# Redesigning a minibinder for 3-oxoacyl-ACP reductase

The target is 3-oxoacyl-ACP reductase from Gammaproteobacteria.

Target sequence: MAVMAITGGTAGVGKATALRFAQAGYDVGIIARDGRSLEATKQELLRCGVRVHTVQADVANADAILTAAGEIENRLGAIEVWVNNAMCAVLAPFRAMTTTNLDG

Starting binder: MSKEVSMSLEKIDKSIEEIKKKFKGYLVLVILDEEEGKITFYPYDKDDLSKPKPKIIVYKFKEEN

Predicted complex (target, then binder):
């Protein structure tokens, strides 16, 4: 089953995007700061009949995002679609970060 | 549901279908910019993440006036 992850997807176009991926059969990992909004969005996504994992994290913090991505992959499987809102810091695929950005 | 939201949903749906058909096996980065009203898709080959392939796809769902 394909997995998508999204940062800040608890409202607006981000939430609409997550819902459409879930309706298309993607399991969803969602990362956001606000736990109440995460729980509400999780319940909406679960109604689509897919697996959902939420991570409460500071989406402006790249290290927190990388940790959350790992948690999502442990729970749901390899992420094939990564959705980043403009207010979030992570733009690069997290796998490239583990092989390239850590060589220091 | 406003027309603007409905139009963005249609574009998202079309993009999801393209991902499933044309970019299976890719890592797809999607940049949502709600303020500018655009959605950008960057499909990356898992074996070569230095550049997106085969295309960057941009959808605009808000009109700038």
């Amino acid at each position: 089953m394909a997995v998508m992850a999204i940062t800040g997807g608890t409202a607006g176009v981000g939430k609409a995007t997550a819902l459409r991926f879930a309706q298309a059969g993607y399991d969803v990992g969602i990362i956001a700061r606000d736990g109440r909004s995460l729980e509400a969005t999780k319940q909406e996504l679960l109604r689509c009949g897919v697996r959902v994992h939420t991570v409460q994290a500071d989406v402006a913090n790249a290290d927190a995002i990388l940790t959350a991505a790992g948690e999502i992959e442990n729970r749901l499987g390899a992420i094939e679609v990564w959705v980043n809102n403009a207010m979030c810091a992570v733009l690069a695929p997290f796998r490239a970060m583990t092989t390239t950005n850590l060589d220091g | 549901m406003s027309k603007e939201v409905s139009m963005s949903l249609e574009k998202i749906d079309k993009s999801i279908e393209e991902i499933k058909k044309k970019f299976k096996g890719y890592l797809v980065l999607v940049i949502l910019d709600e303020e500018e009203g655009k959605i950008t898709f960057y499909p990356y080959d898992k074996d070569d993440l230095s550049k997106p392939k085969p295309k960057i796809i941009v959808y605009k769902f808000k009109e700038e006036n």

All structures and binding outcomes here are computed predictions, and none has been measured.

## 1. K20→L

Will K20→L, in the binder's helix, let it engage the target more strongly?

Result: No, it is predicted to bind less strongly.

Lysine hydrogen-bonds to the backbone of target A24 and rests against Y26. Leucine reaches target F21 and Y26 but cannot make that bond, which may explain the setback. The binder keeps K20.

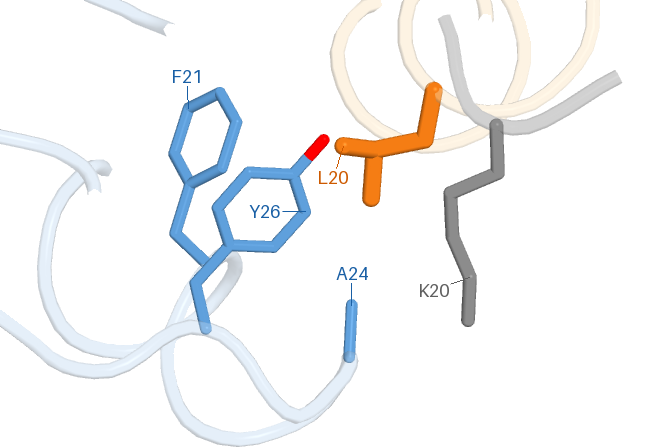
K20→L near target F21, A24 and Y26, with the old side chain gray, the new one orange and target residues blue. In every panel, a dashed line is a polar contact in that particular model; the description keeps to bonds found in a majority of the models.

## 2. V30→I and L49→I

Do V30→I, in the binder's first strand, and L49→I, in a loop, make a stronger binder, a weaker one, or no change?

Result: A stronger binder, by prediction.

Residue 30 keeps its backbone hydrogen bonds to target W82 and N84. Valine's side chain meets only target V83, while the longer isoleucine also reaches F21 and V81, plausibly filling hydrophobic space. Residue 49 leaves target A96 and just grazes T100. This variant cannot separate the two replacements, and both carry forward.

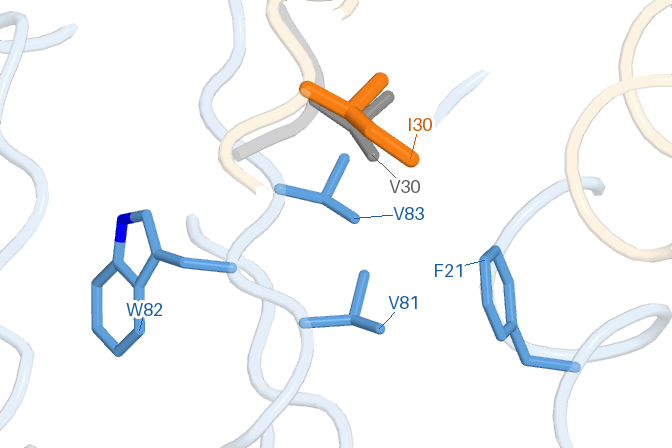
V30→I with target F21, V81, W82 and V83.

## 3. L32→I

What is the expected effect of L32→I, farther along the binder's first strand?

Result: It is expected to enhance binding.

Both side chains nestle against target V13, T17 and V83. Isoleucine keeps the backbone bond to target N84 but loses the one to A86, so contacts alone do not explain the gain. Its branching near the backbone may suit a strand better. I32 joins the best design so far.

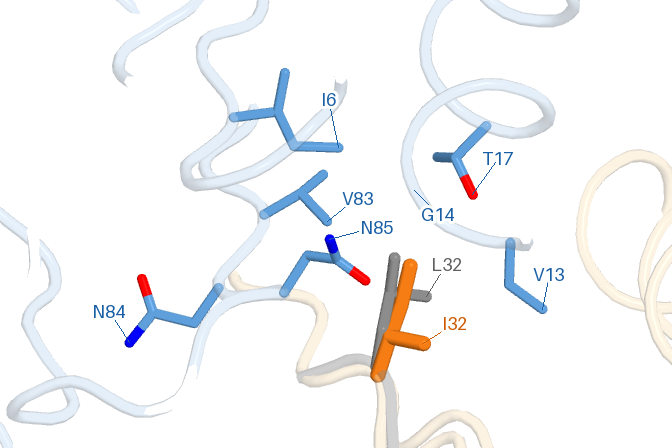
L32→I among target V13, T17, V83 and N84.

## 4. I49→L

Does I49→L, restoring the binder's original loop residue, affect binding?

Result: It doesn't appear to in the predictions.

In the best design so far, I49 lies against target A96 and M97, whereas leucine only brushes F94. This indifference suggests that V30→I supplied the gain in variant 2. I49 stays.

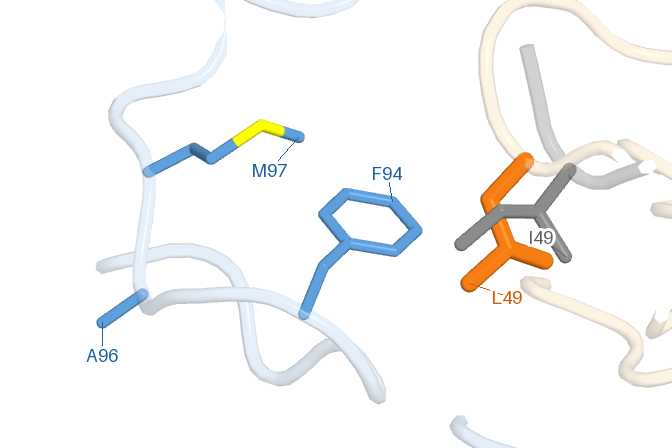
I49→L near target F94, A96 and M97.

## 5. V5→D

Will V5→D, early in the binder's helix, strengthen its hold on the target?

Result: No, the predicted hold is far weaker.

Valine sits against target G12 and V13, while aspartate finds no lasting partner. Binder I12 also loses target A16. Giving up hydrophobic contact may be costly in these particular surroundings, and the replacement is set aside.

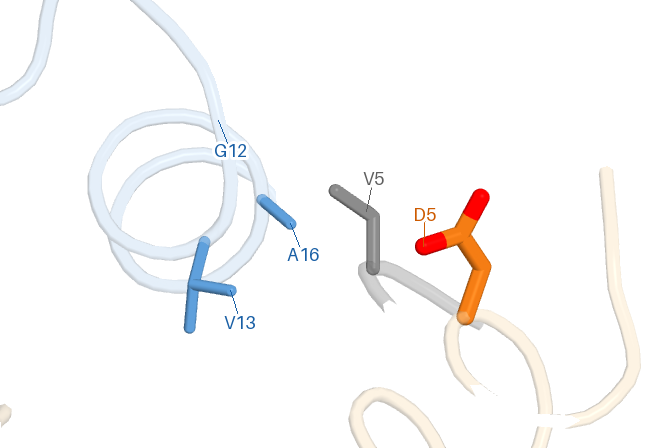
V5→D beside target G12, V13 and A16.

## 6. I32→P

Where does I32→P, in the binder's first strand, belong: stronger, weaker or unchanged?

Result: A far weaker binder, as modelled.

Isoleucine touches target V13, T17 and V83 and bonds to the backbone of N84. With proline, the binder cannot be placed reliably on the target. Proline lacks a backbone NH and constrains the chain, so it probably disrupts strand pairing. I32 remains.

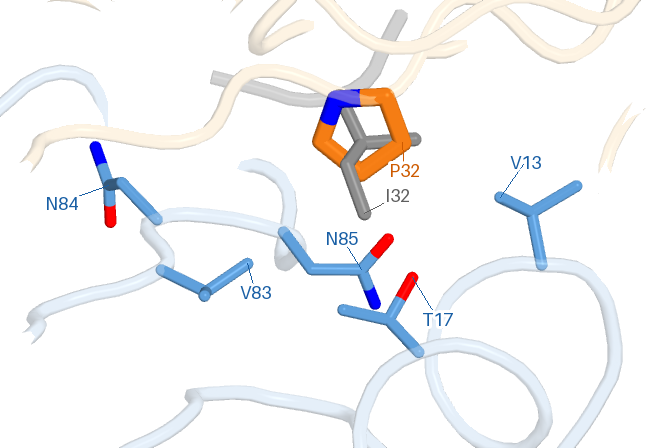
I32→P with target V13, T17, V83 and N84.

## 7. I30→A and D45→K

What should we expect from the binder's strand replacement I30→A together with D45→K in a loop?

Result: They are expected to diminish binding.

Alanine retains the backbone bonds to target W82 and N84 and still touches V83, but falls short of F21. Neither residue at 45 makes sustained contact. Reduced hydrophobic filling is a plausible cause, though the charge reversal could contribute. Both are dropped.

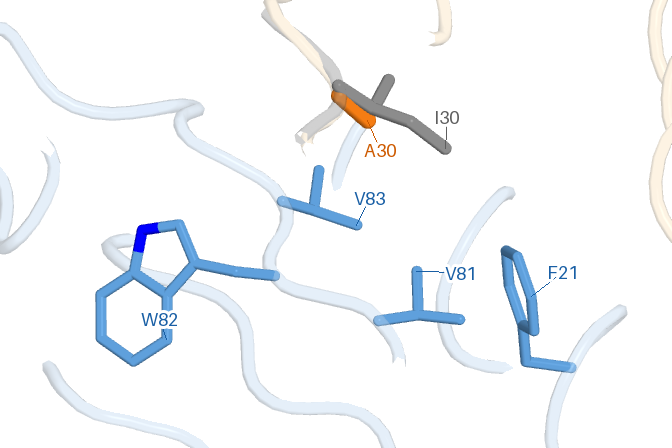
I30→A with target F21, V81, W82 and V83.

## 8. S8→A

Does S8→A, in the binder's helix, make a difference?

Result: It seems to, as predicted binding improves.

Serine and alanine both touch target V13. Alanine favors helices and presents a small nonpolar surface to that valine, either of which could help. Binder L9 also gains target A16, and L29 gains L91, although other contacts fade. A8 is carried forward.

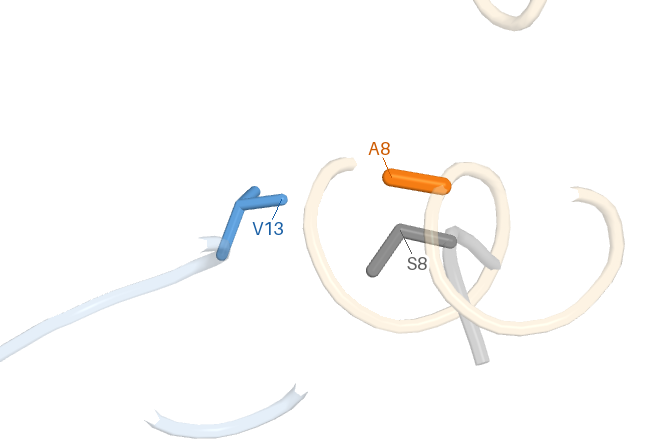
S8→A beside target V13.

## 9. V5→W, A8→W and E34→F

Will V5→W and A8→W in the binder's helix, plus E34→F in a loop, tighten binding?

Result: No, predicted binding is much weaker.

All these positions still touch target V13, and residue 5 still meets G12, so the aromatic rings gain no new partners. Meanwhile, binder V28 and L29 lose contact with target V81 and L91, respectively. Crowding around V13 may be responsible, but no single replacement can be blamed. None is kept.

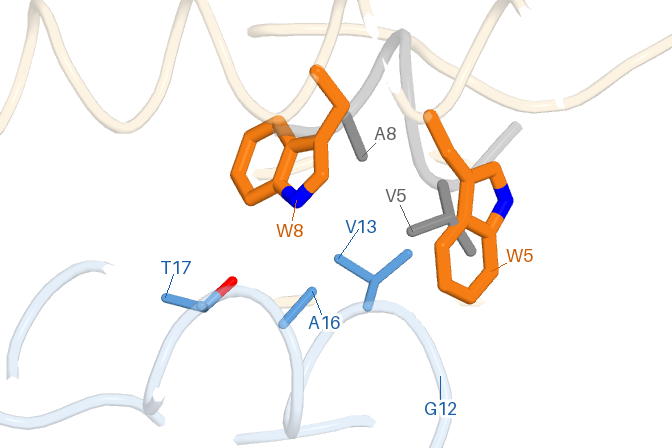
V5→W and A8→W near target G12, V13, A16 and T17.

## 10. M1→L and L27→F

Is the binder stronger, weaker or unchanged with M1→L at its tip and L27→F in its first strand?

Result: Weaker, according to the prediction.

Residue 1 stays clear of the interface. Leucine 27 leans on target F94, whereas phenylalanine meets E80 instead, and binder V28 and L29 lose side-chain contacts. The ring may fit poorly here, though its effect is not isolated. The pair is discarded.

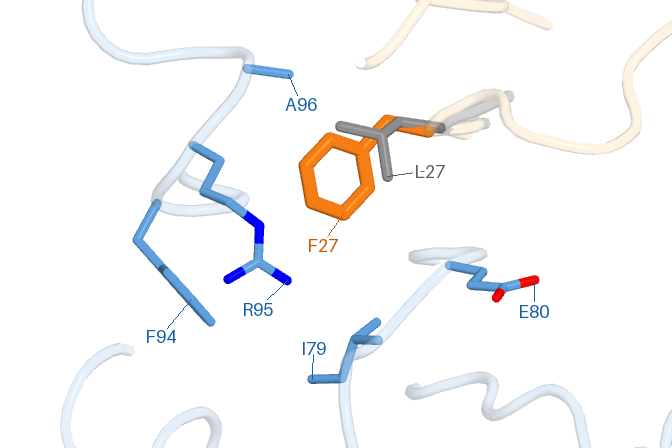
L27→F near target I79, E80 and F94.

## 11. K20→D

How is K20→D, in the binder's helix, expected to affect binding?

Result: It is expected to diminish it.

Short, negatively charged aspartate cannot donate lysine's hydrogen bond to the backbone of target A24, and it only skims Y26. As with leucine, the missing bond may matter in this setting. K20 stays in the best design so far.

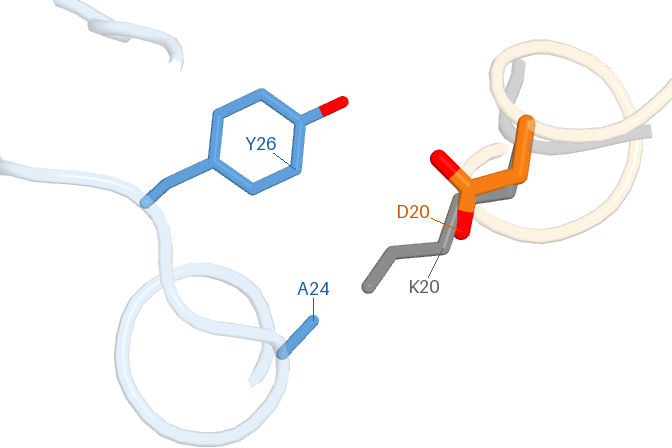
K20→D near target A24 and Y26.

## 12. Y42→E

Does Y42→E, in the binder's second strand, alter binding?

Result: Apparently so, as modelled binding weakens.

Neither side chain holds a persistent contact with the target, but binder L29 loses target L91. Tyrosine may support the binder's own sheet better than glutamate, an indirect effect the contacts cannot confirm. Y42 is retained.

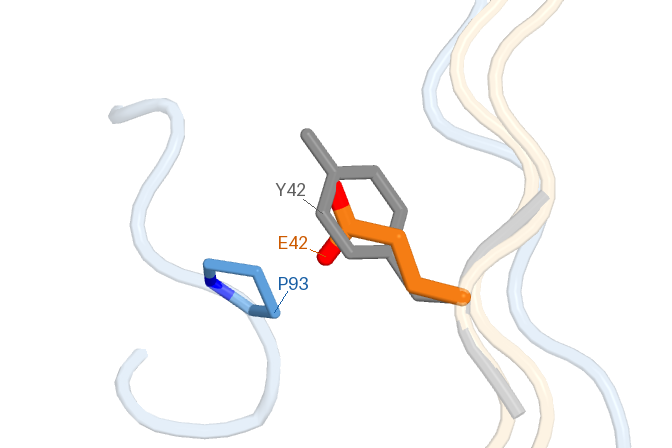
Y42→E near target P93.

## 13. P54→R

Will P54→R, in a binder loop, help it grip the target?

Result: No, the computed grip is far weaker.

Neither residue engages the target, so direct contacts offer no explanation. Binder V28 and L29 lose target V81 and L91, perhaps because proline's rigidity helps position the strands. P54 stays.

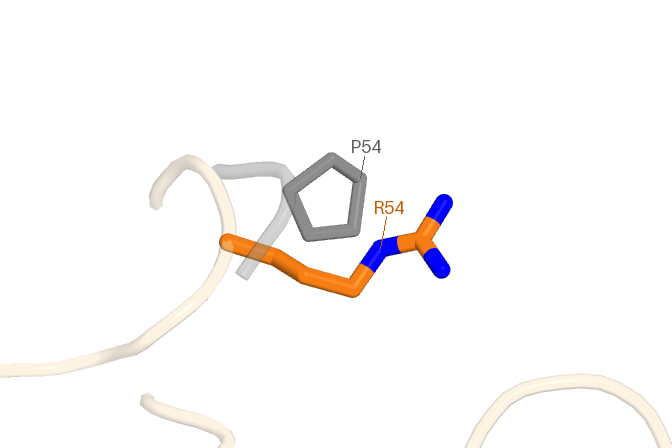
P54→R, with no target residue close enough to be drawn.

## 14. L27→M and I30→V

How do L27→M and I30→V, both in the binder's first strand, sort: stronger, weaker or no change?

Result: A much weaker binder is predicted.

Methionine preserves leucine's contact with target F94. Valine keeps the backbone bonds and target V83 but gives up F21. That fits the earlier preference for isoleucine at 30, although methionine may share the cost. Neither is adopted.

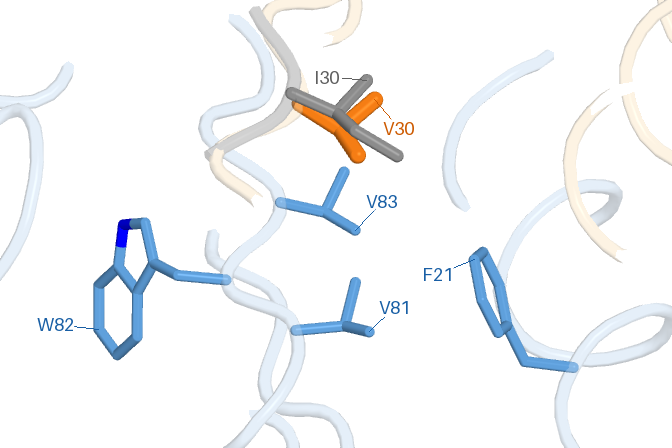
I30→V with target F21, V81, W82 and V83.

## 15. L29→W and I32→Q

What is the likely effect of L29→W and I32→Q in that same binder strand?

Result: They are expected to diminish binding sharply.

Tryptophan extends leucine's contacts with target W82 and L91 to V90, A92 and P93. Glutamine hydrogen-bonds to target T17 but loses V13 and N85, and binder I30 loses F21. A polar group in this largely hydrophobic site, or the added bulk at 29, may outweigh the new contacts. Both are rejected.

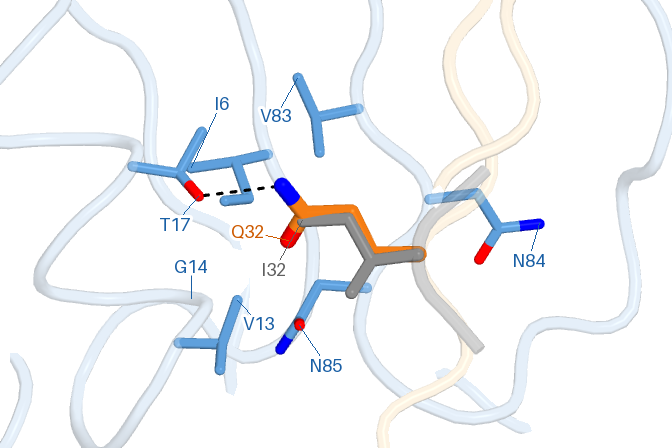
I32→Q among target V13, T17, V83 and N85.

## 16. D13→Y and I31→H

Do D13→Y in the binder's helix and I31→H in its first strand affect binding?

Result: They seem to, with predicted binding far weaker.

Aspartate forms a salt bridge with target R20, while neutral tyrosine simply lies against R20 and A24. Residue 31 makes only glancing contacts either way. The binder shifts on the target, and its E10 pairs with R20 instead. The lost bridge may have held the helix in place, though histidine could also drive the shift. Neither is kept.

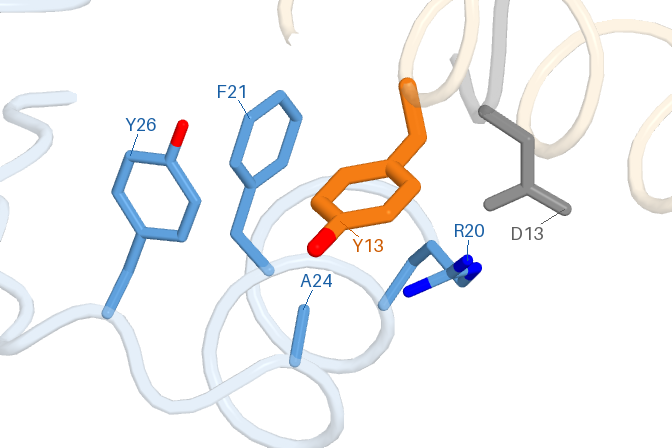
D13→Y near target R20, F21, A24 and Y26, with the old binder laid onto the new pose.

## 17. V5→D, K20→D and E34→R

Will V5→D and K20→D in the binder's helix, with E34→R in a loop, let it engage more strongly?

Result: Yes, more strongly in the prediction.

D5 keeps target V13 but loses G12, D20 gives up the bond to target A24, and R34 only brushes V13, which glutamate rested against. Binder I30 also loses target F21. These contacts do not explain the gain, and each aspartate was unfavorable alone. R34 might offset their charge, but it is never tried separately. All three carry forward.

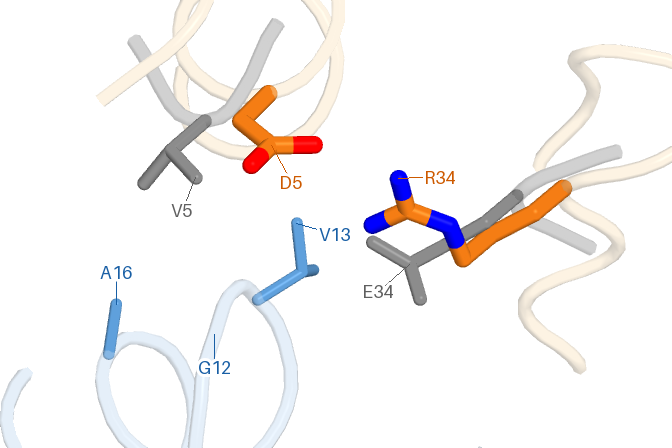
V5→D and E34→R near target G12, V13 and A16.

## The best design

Variant 17 is the best overall and is predicted to bind far better than the start. It carries V5→D, S8→A, K20→D, V30→I, L32→I, E34→R and L49→I.

Final sequence: MSKEDSMALEKIDKSIEEIDKKFKGYLVLIIIDREEGKITFYPYDKDDISKPKPKIIVYKFKEEN

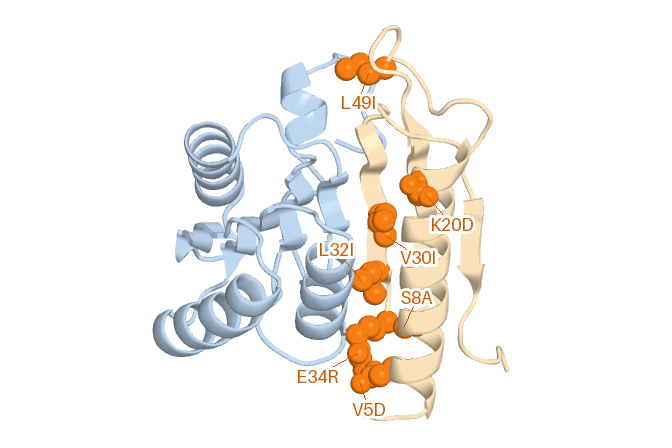
The final complex, with the target pale blue, the binder pale orange and side chains that differ from the start as orange spheres.

## What this target wants

The predictions favor a binder strand whose residues 28, 30 and 32 pair through their backbones with target E80, W82 and N84. Isoleucine is preferred at 30 and 32, against target V83, while leucines at 27 and 29 cover target F94 and W82.

On the binder's helix, they favor alanine at 8, aliphatic side chains at 9, 12, 16 and 19 facing target A16, T17, F21 and V81, and aspartate at 13 opposite target R20. Binder Y42 and P54 are worth preserving, while 49 accepts leucine or isoleucine.

The predictions disfavor proline at 32, and variants with a smaller residue at 30, extra bulk at 27 or 29, or large rings crowded around target V13. Aspartates at binder positions 5 and 20 are favored only in combination with each other and R34, so they are best treated as a set.